# Reshaping a Nanobody's Interface with Tail Completion Protein gp17

The target was tail completion protein gp17, from an unclassified Massilia: MSVHVSVQAAVGALASGRVFPLVADEDTVVPYVVFQVVGGDPMSFISGDRPGKQERRVQFSVWAKTTLEAHAIAAQIETALCATAELQTEVLTIAVDAFDEVTKYRGARQDFYLFC

The starting binder was a 124-residue nanobody: DVQLVESGGGLVQPGGSLRLSCAYSGSVDGIYTVDWYRQAPGKERELVAGIILLDEDEADSTNYADSVKGRFTISRDSAKNTVYLQMNSLKPEDTAVYYCNAVVFVGDDYDNYWGQGTQVTVSS

This is the structural model for those sequences.
Amino acid sequence: MSVHVSVQAAVGALASGRVFPLVADEDTVVPYVVFQVVGGDPMSFISGDRPGKQERRVQFSVWAKTTLEAHAIAAQIETALCATAELQTEVLTIAVDAFDEVTKYRGARQDFYLFC
Amino acid sequence: DVQLVESGGGLVQPGGSLRLSCAYSGSVDGIYTVDWYRQAPGKERELVAGIILLDEDEADSTNYADSVKGRFTISRDSAKNTVYLQMNSLKPEDTAVYYCNAVVFVGDDYDNYWGQGTQVTVSS
């Protein structure tokens, strides 16, 4: 629920404000960032109450005209997430190269655990 | 290793201006981003402005938090190994310790470096 709000608060200024959950519109200009929850640890409490926040695995995909720019933005995302103490960010992967076969954009993809 | 030194903080009246400097030194090859963050007492550290230092044939890429757009400008002087944050139309809400952060790429990974911070106080 609040993952979108928490992510936007931490990184929404990056990529000229083009930070989107799940998908960006087909005609979105680069650079832009897409993020999505791709997993997390299920939690159960003895009382049956659900926690307000959960540890979530969130994948960030950065798209740009060049691989250098994509990785620079990925580094900004990691720095901003780690600087937001409430997220309790764990860097799960290094940023890895990605390529969009349709748009031909260069990308950087990186996963984090966020408590949100 | 990279060292970052912030300067230019101080006390200023609302509506005033300050220019912060982030001087970087050491193994400065491979610095690709320099960002300014700030932290007010009791608040999260927040991104204020960032600059991506692209190759000499391209303009640098900049970004700003919504709260500072139109008032703050980030820029660099590569001859002096310095990134500036020009802060105009300052408000009491801008009171914080300002930190610069630099990212250096090393092979397939990167390192973050932080400065010690400089205090900005906006008060009548």

The site was mostly helical, mixing small alanines and larger nonpolar side chains with polar groups. In the binder's CDR loops, Tyr32 touched target Leu68, Asp35 hydrogen-bonded to target Gln76, and Val103, Phe105 and Tyr110 gathered around target Ala75. The framework also took part, reaching target Leu14 and the stretch from target Thr79 to Glu86.

All structures and binding outcomes here were computed by a model, and none was measured. Numbering runs sequentially along each chain, without an antibody scheme, and residues are the binder's unless marked as the target's. Each mutant was compared with the baseline, meaning the best design up to that point.

## 1. D35E and Y110N

Asp35 in CDR1 hydrogen-bonded to target Gln76, while Tyr110 in CDR3 lay against target Ala75 and Glu78 and hydrogen-bonded to the latter. With D35E and Y110N applied, predicted binding was greatly reduced. The model could not place the mutant reliably. A longer acid may have misaligned one bond, or asparagine may have fallen short of the surface the ring had covered.

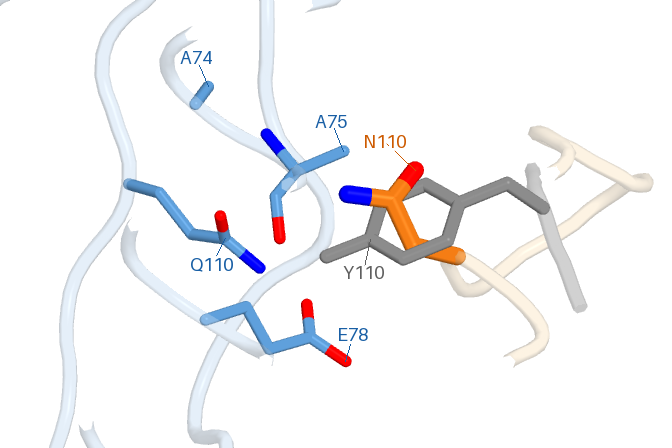
Y110N is laid onto the earlier pose near target Ala75 and Glu78, with the old side chain gray, the new one orange and target residues blue. In every panel, a dashed line is a polar contact in that particular model; the text counts only contacts that most of the models share.

## 2. E58Y and Y110F

Glu58 in CDR2 had no steady partner, whereas Tyr110 bonded to target Glu78. By the model's reckoning, the E58Y and Y110F mutant was a far weaker binder than the baseline. No dependable binding geometry emerged. Phenylalanine keeps the ring but lacks the hydroxyl, so that group may have mattered, although the bulky Tyr58 could also have been responsible.

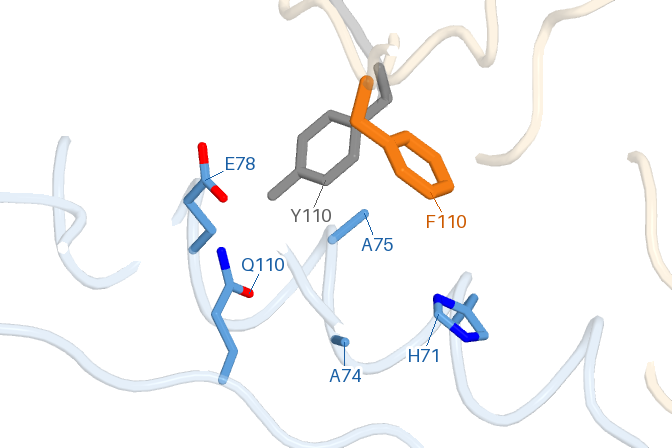
Y110F is laid onto the earlier pose beside target His71, Ala75 and Glu78.

## 3. F105L and Y110L

In CDR3, Phe105 rested on target His71 and Ala75, and Tyr110 on target Ala75 and Glu78. The binder with F105L and Y110L was a much weaker predicted hit than the baseline. Its position on the target was uncertain. Nonpolar character alone apparently could not replace both rings and the hydroxyl.

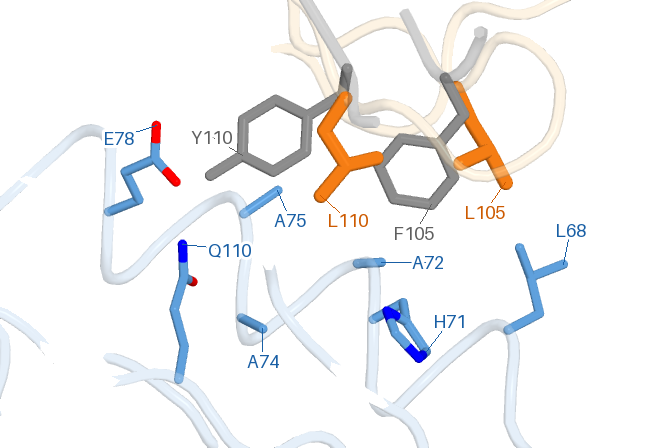
F105L and Y110L are superimposed on the earlier pose near target His71, Ala75 and Glu78.

## 4. V103I and D111E

The binder was changed in CDR3 by V103I and D111E. Val103 had touched target Ala75, and Asp111 had made no lasting contact. What followed was a predicted gain in binding, and both changes entered the baseline.

Ile103 reached target Gln76 as well as Ala75, while Glu111 remained unengaged. Asn63 picked up target Ala13, and target Ala72 exchanged its contact with Thr33 for one with Phe105. Isoleucine's extra carbon plausibly filled space against the helix, though neither change was tested alone.

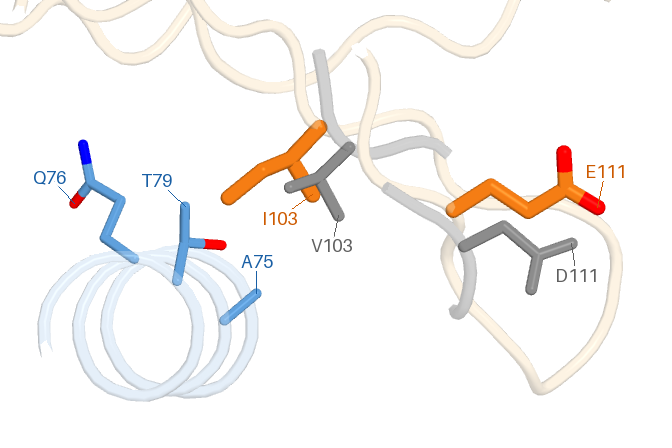
V103I and D111E are shown with target Ala75, Gln76 and Thr79.

## 5. Y32N

Tyr32 in CDR1 leaned on target Leu68. Computed scoring of Y32N placed it far below the baseline. The model found no convincing pose. A short polar amide was probably a poor partner for the target's hydrophobic leucine.

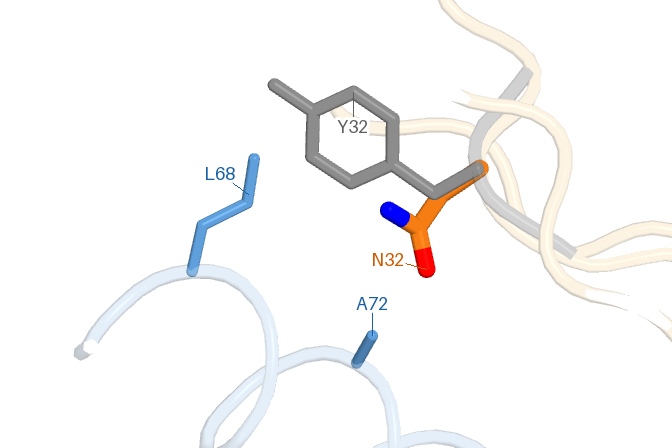
Y32N is laid onto the earlier pose beside target Leu68 and Ala72.

## 6. D35E and Y110F

Asp35 and Tyr110 still hydrogen-bonded to target Gln76 and Glu78, respectively. With D35E and Y110F applied, binding was expected to fall sharply. No reliable complex was obtained. Both changes look conservative, but one moves a hydrogen-bond acceptor and the other deletes a donor, and either might have unsettled the interface.

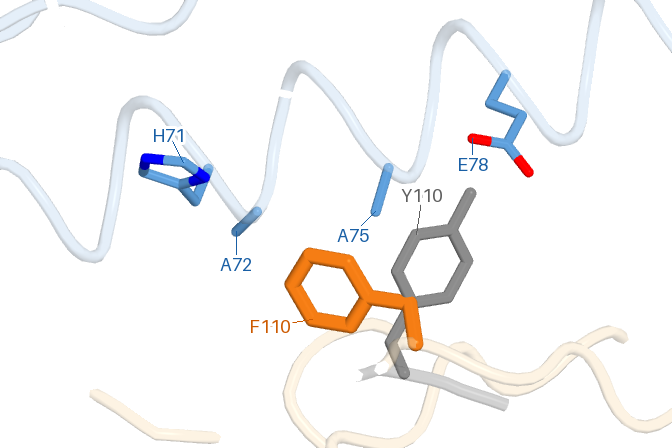
Y110F is superimposed on the earlier pose near target Ala75 and Glu78.

## 7. D35E and F105I

Asp35 bonded to target Gln76, and Phe105 now covered target His71, Ala72 and Ala75. In the model's estimate, the D35E and F105I mutant bound far more weakly than the baseline. Its placement was doubtful. Another loss involving D35E cast suspicion on the longer acid, but replacing a flat ring with branched isoleucine offered a second explanation.

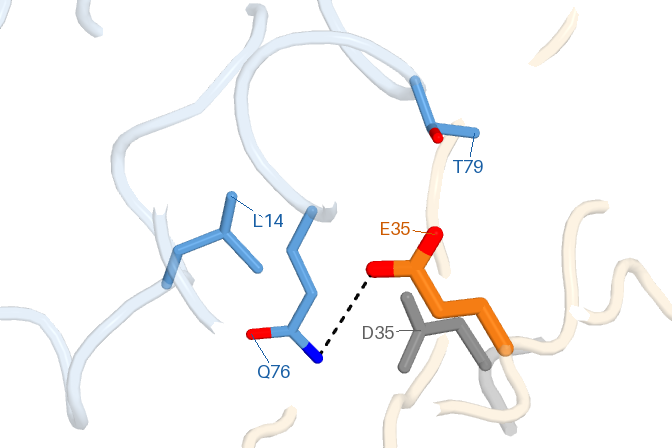
D35E is shown with target Leu14, Gln76 and Thr79.

## 8. T33I and Y110A

Thr33 in CDR1 touched target Gln76, and Tyr110 spanned target Ala75 and Glu78. The binder with T33I and Y110A was a far poorer predicted hit than the baseline. It lacked a trustworthy pose. Alanine presumably surrendered most of the tyrosine's packing along with its hydrogen bond, while the effect of Ile33 could not be separated.

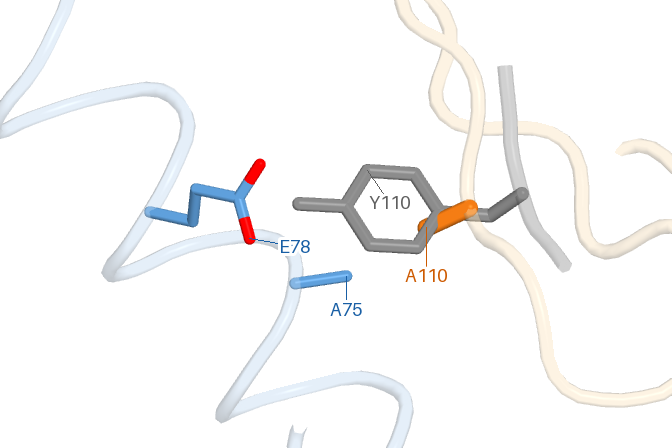
Y110A is laid onto the earlier pose beside target Ala75 and Glu78.

## 9. D35Y and Y110R

The changes D35Y and Y110R replaced the hydrogen-bond partners of target Gln76 and Glu78. The computed consequence was severely impaired binding, with no settled pose. Arginine could in principle pair with target Glu78, but it may have fitted poorly, or the large Tyr35 may have crowded the helix.

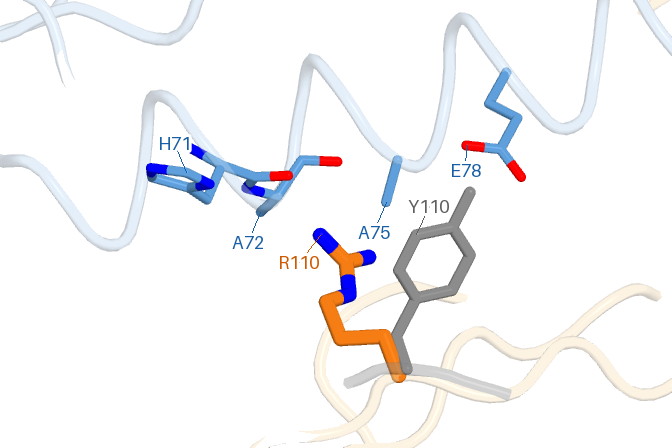
Y110R is superimposed on the earlier pose near target His71, Ala75 and Glu78.

## 10. Y32L

The ring of Tyr32 still lay against target Leu68. Scoring of Y32L put its predicted binding above the baseline, and the change was carried forward.

Leu32 kept target Leu68 and added target Ala72, and Leu47 gained target Ala13. In CDR3, Phe105 left target His71 and Ala72, while Tyr110 traded its bond to target Glu78 for packing and a hydrogen bond with target His71. Taken with Y32N, this suggested that position 32 needed a nonpolar side chain but no ring.

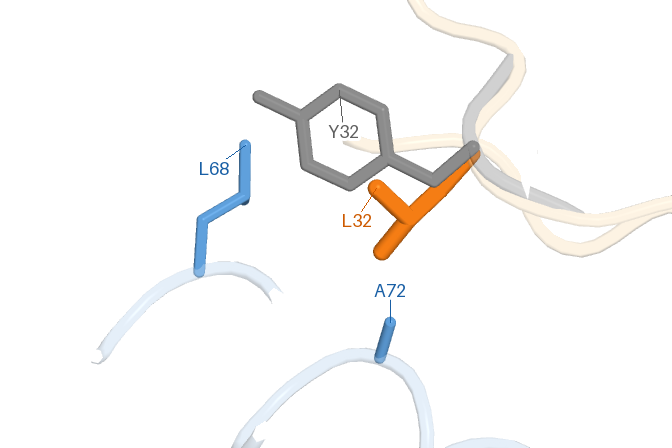
Y32L is shown with target Leu68 and Ala72.

## 11. T33A

Thr33 sat against target Gln76. With T33A applied, modelled binding was roughly maintained, and the baseline kept threonine. Ala33 made the same contact, implying that a methyl group sufficed and the hydroxyl added little.

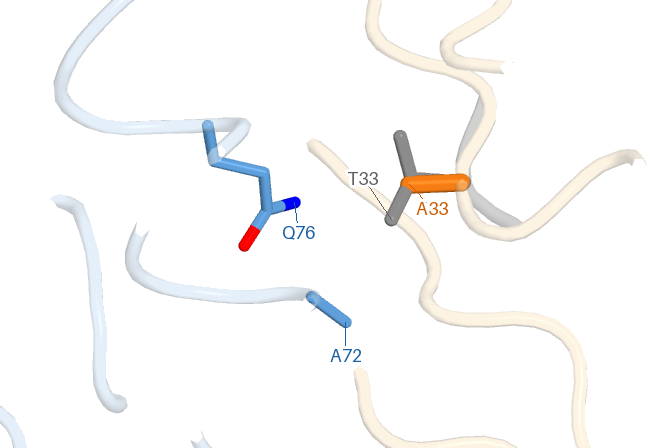
T33A is shown with target Ala72 and Gln76.

## 12. E58D and F105L

By now, neither Glu58 in CDR2 nor Phe105 in CDR3 touched the target consistently. By the model's reckoning, the E58D and F105L mutant was a stronger binder than the baseline, and both changes were kept.

Asp58 still had no steady partner, and Leu105 only grazed target Leu68. In the framework, Asn63 gained a hydrogen bond to the backbone of target Ala15, and Tyr37 renewed its packing on target Thr79 and Ala83. Meanwhile Leu47 lost target Ala13, Ile52 lost target Ala72, and Tyr110 lost its bond to target His71. These mixed shifts did not clearly explain the gain.

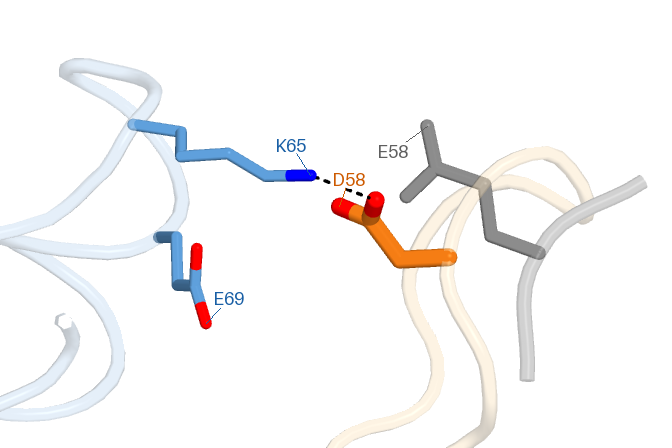
E58D is shown near target Lys65 and Glu69, with the old binder laid onto the new pose.

## 13. L54F and N101Y

Leu54 in CDR2 rested on target Leu68, and Asn101 in CDR3 brushed target Thr79. The binder with L54F and N101Y was predicted to be a much weaker hit than the baseline. It could not be positioned with confidence. Either new ring may have needed more room than the interface offered.

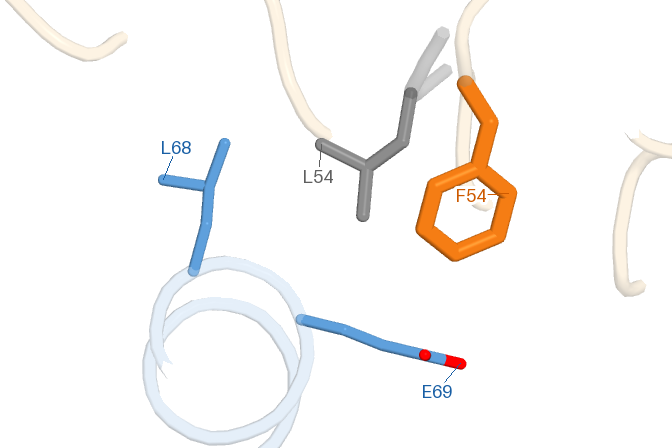
L54F is shown with target Leu68 and Glu69.

## 14. T33G

The binder was changed by T33G, removing a side chain that touched target Gln76. A large loss of predicted binding followed. Gly33 made no stable contact, and although Ile52 now met target Gln76, Asn63 lost its bonds to the backbone of target Ala15 and Ser16. Since alanine had been tolerated, the last side-chain carbon probably supplied useful packing or restrained the backbone.

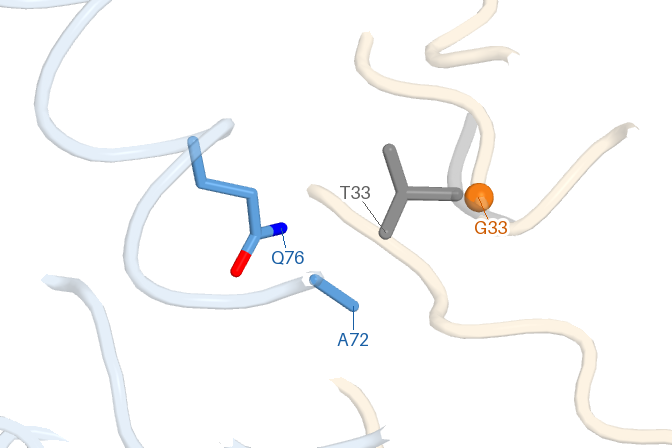
T33G is shown with target Ala72 and Gln76.

## 15. T33I and D58N

Thr33 contacted target Gln76, while Asp58 had no regular partner. Computed scoring of T33I with D58N placed the mutant below the baseline. Ile33 touched both target Ala72 and Gln76, and Asn58 just reached target Glu69, but Leu32 lost target Leu68 and Tyr37 lost target Thr79. The larger isoleucine may have displaced other contacts, although removing the charge at position 58 could have contributed.

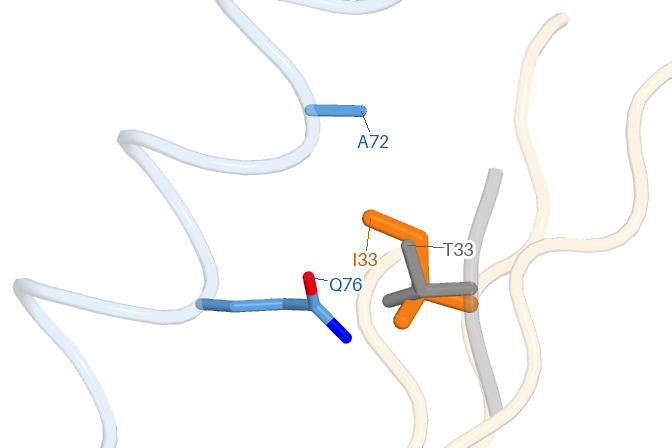
T33I is shown with target Ala72 and Gln76.

## 16. N101K

Asn101 made only glancing contact with target Thr79. With N101K applied, predicted binding dropped steeply. Lys101 packed against that threonine and hydrogen-bonded to it, but Tyr37 lost target Ala83, Glu44 lost its packing on target Glu86, and Asn63 lost its bond to target Ala15. Accommodating the long, charged side chain seemingly came at the framework's expense.

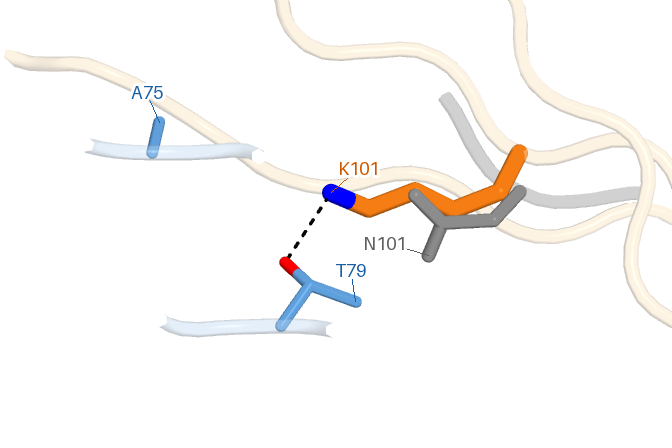
N101K is shown with target Ala75 and Thr79.

## 17. I103H

Ile103 lay against target Ala75 and Gln76. As the model judged it, the I103H mutant was a weaker binder than the baseline. His103 kept both contacts, added target Thr79, and hydrogen-bonded to it and to the backbone of target Ala75. Thr33 gained target Ala72, while Asn112 lost its packing on target Thr79. Burying a polar ring may have cost more than the new bonds repaid.

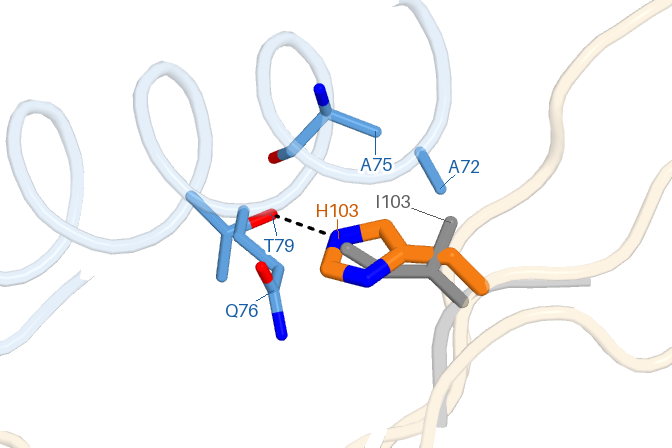
I103H is shown with target Ala75, Gln76 and Thr79.

## What the target wanted from a binder

The best design was mutant 12, which carried Y32L, E58D, V103I, F105L and D111E. Its interface was confidently modelled, and its predicted binding was far better than the starting design's.

Its sequence was: DVQLVESGGGLVQPGGSLRLSCAYSGSVDGILTVDWYRQAPGKERELVAGIILLDEDDADSTNYADSVKGRFTISRDSAKNTVYLQMNSLKPEDTAVYYCNAIVLVGDDYENYWGQGTQVTVSS

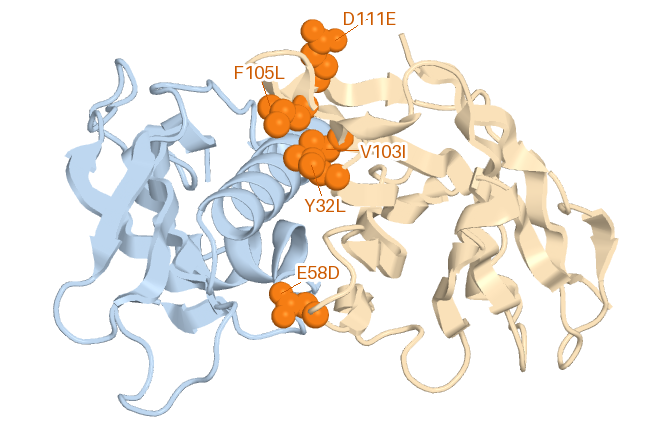
The final complex is shown with the target pale blue, the binder pale orange and the side chains that differ from the start as orange spheres.

The predictions favored aliphatic side chains along the helix: Leu32 on target Leu68 and Ala72, Leu54 on target Leu68, Ile52 on target Ile73, and Ile103 on target Ala75 and Gln76. Beside target Gln76, they favored a small residue at position 33, threonine or alanine, with Asp35 supplying a hydrogen bond. Tyr110 finished against target His71. Every mutant that replaced Asp35 or Tyr110 fared far worse, so both appeared worth keeping, though neither was changed alone.

The favored interface also drew heavily on the framework. Tyr37 and Trp114 joined CDR3's Asn112 around target Thr79, Glu44 bonded to the backbone of target Ala85 and Glu86, and Leu47, Thr62 and Asn63 held the target loop from Leu14 to Ser16.

The predictions disfavored asparagine at binder position 32, glycine at 33, lysine at 101 and histidine at 103, and less certainly new aromatic rings at 35, 54, 58 or 101. An added hydrogen bond was no assurance of stronger predicted binding when established contacts were lost elsewhere.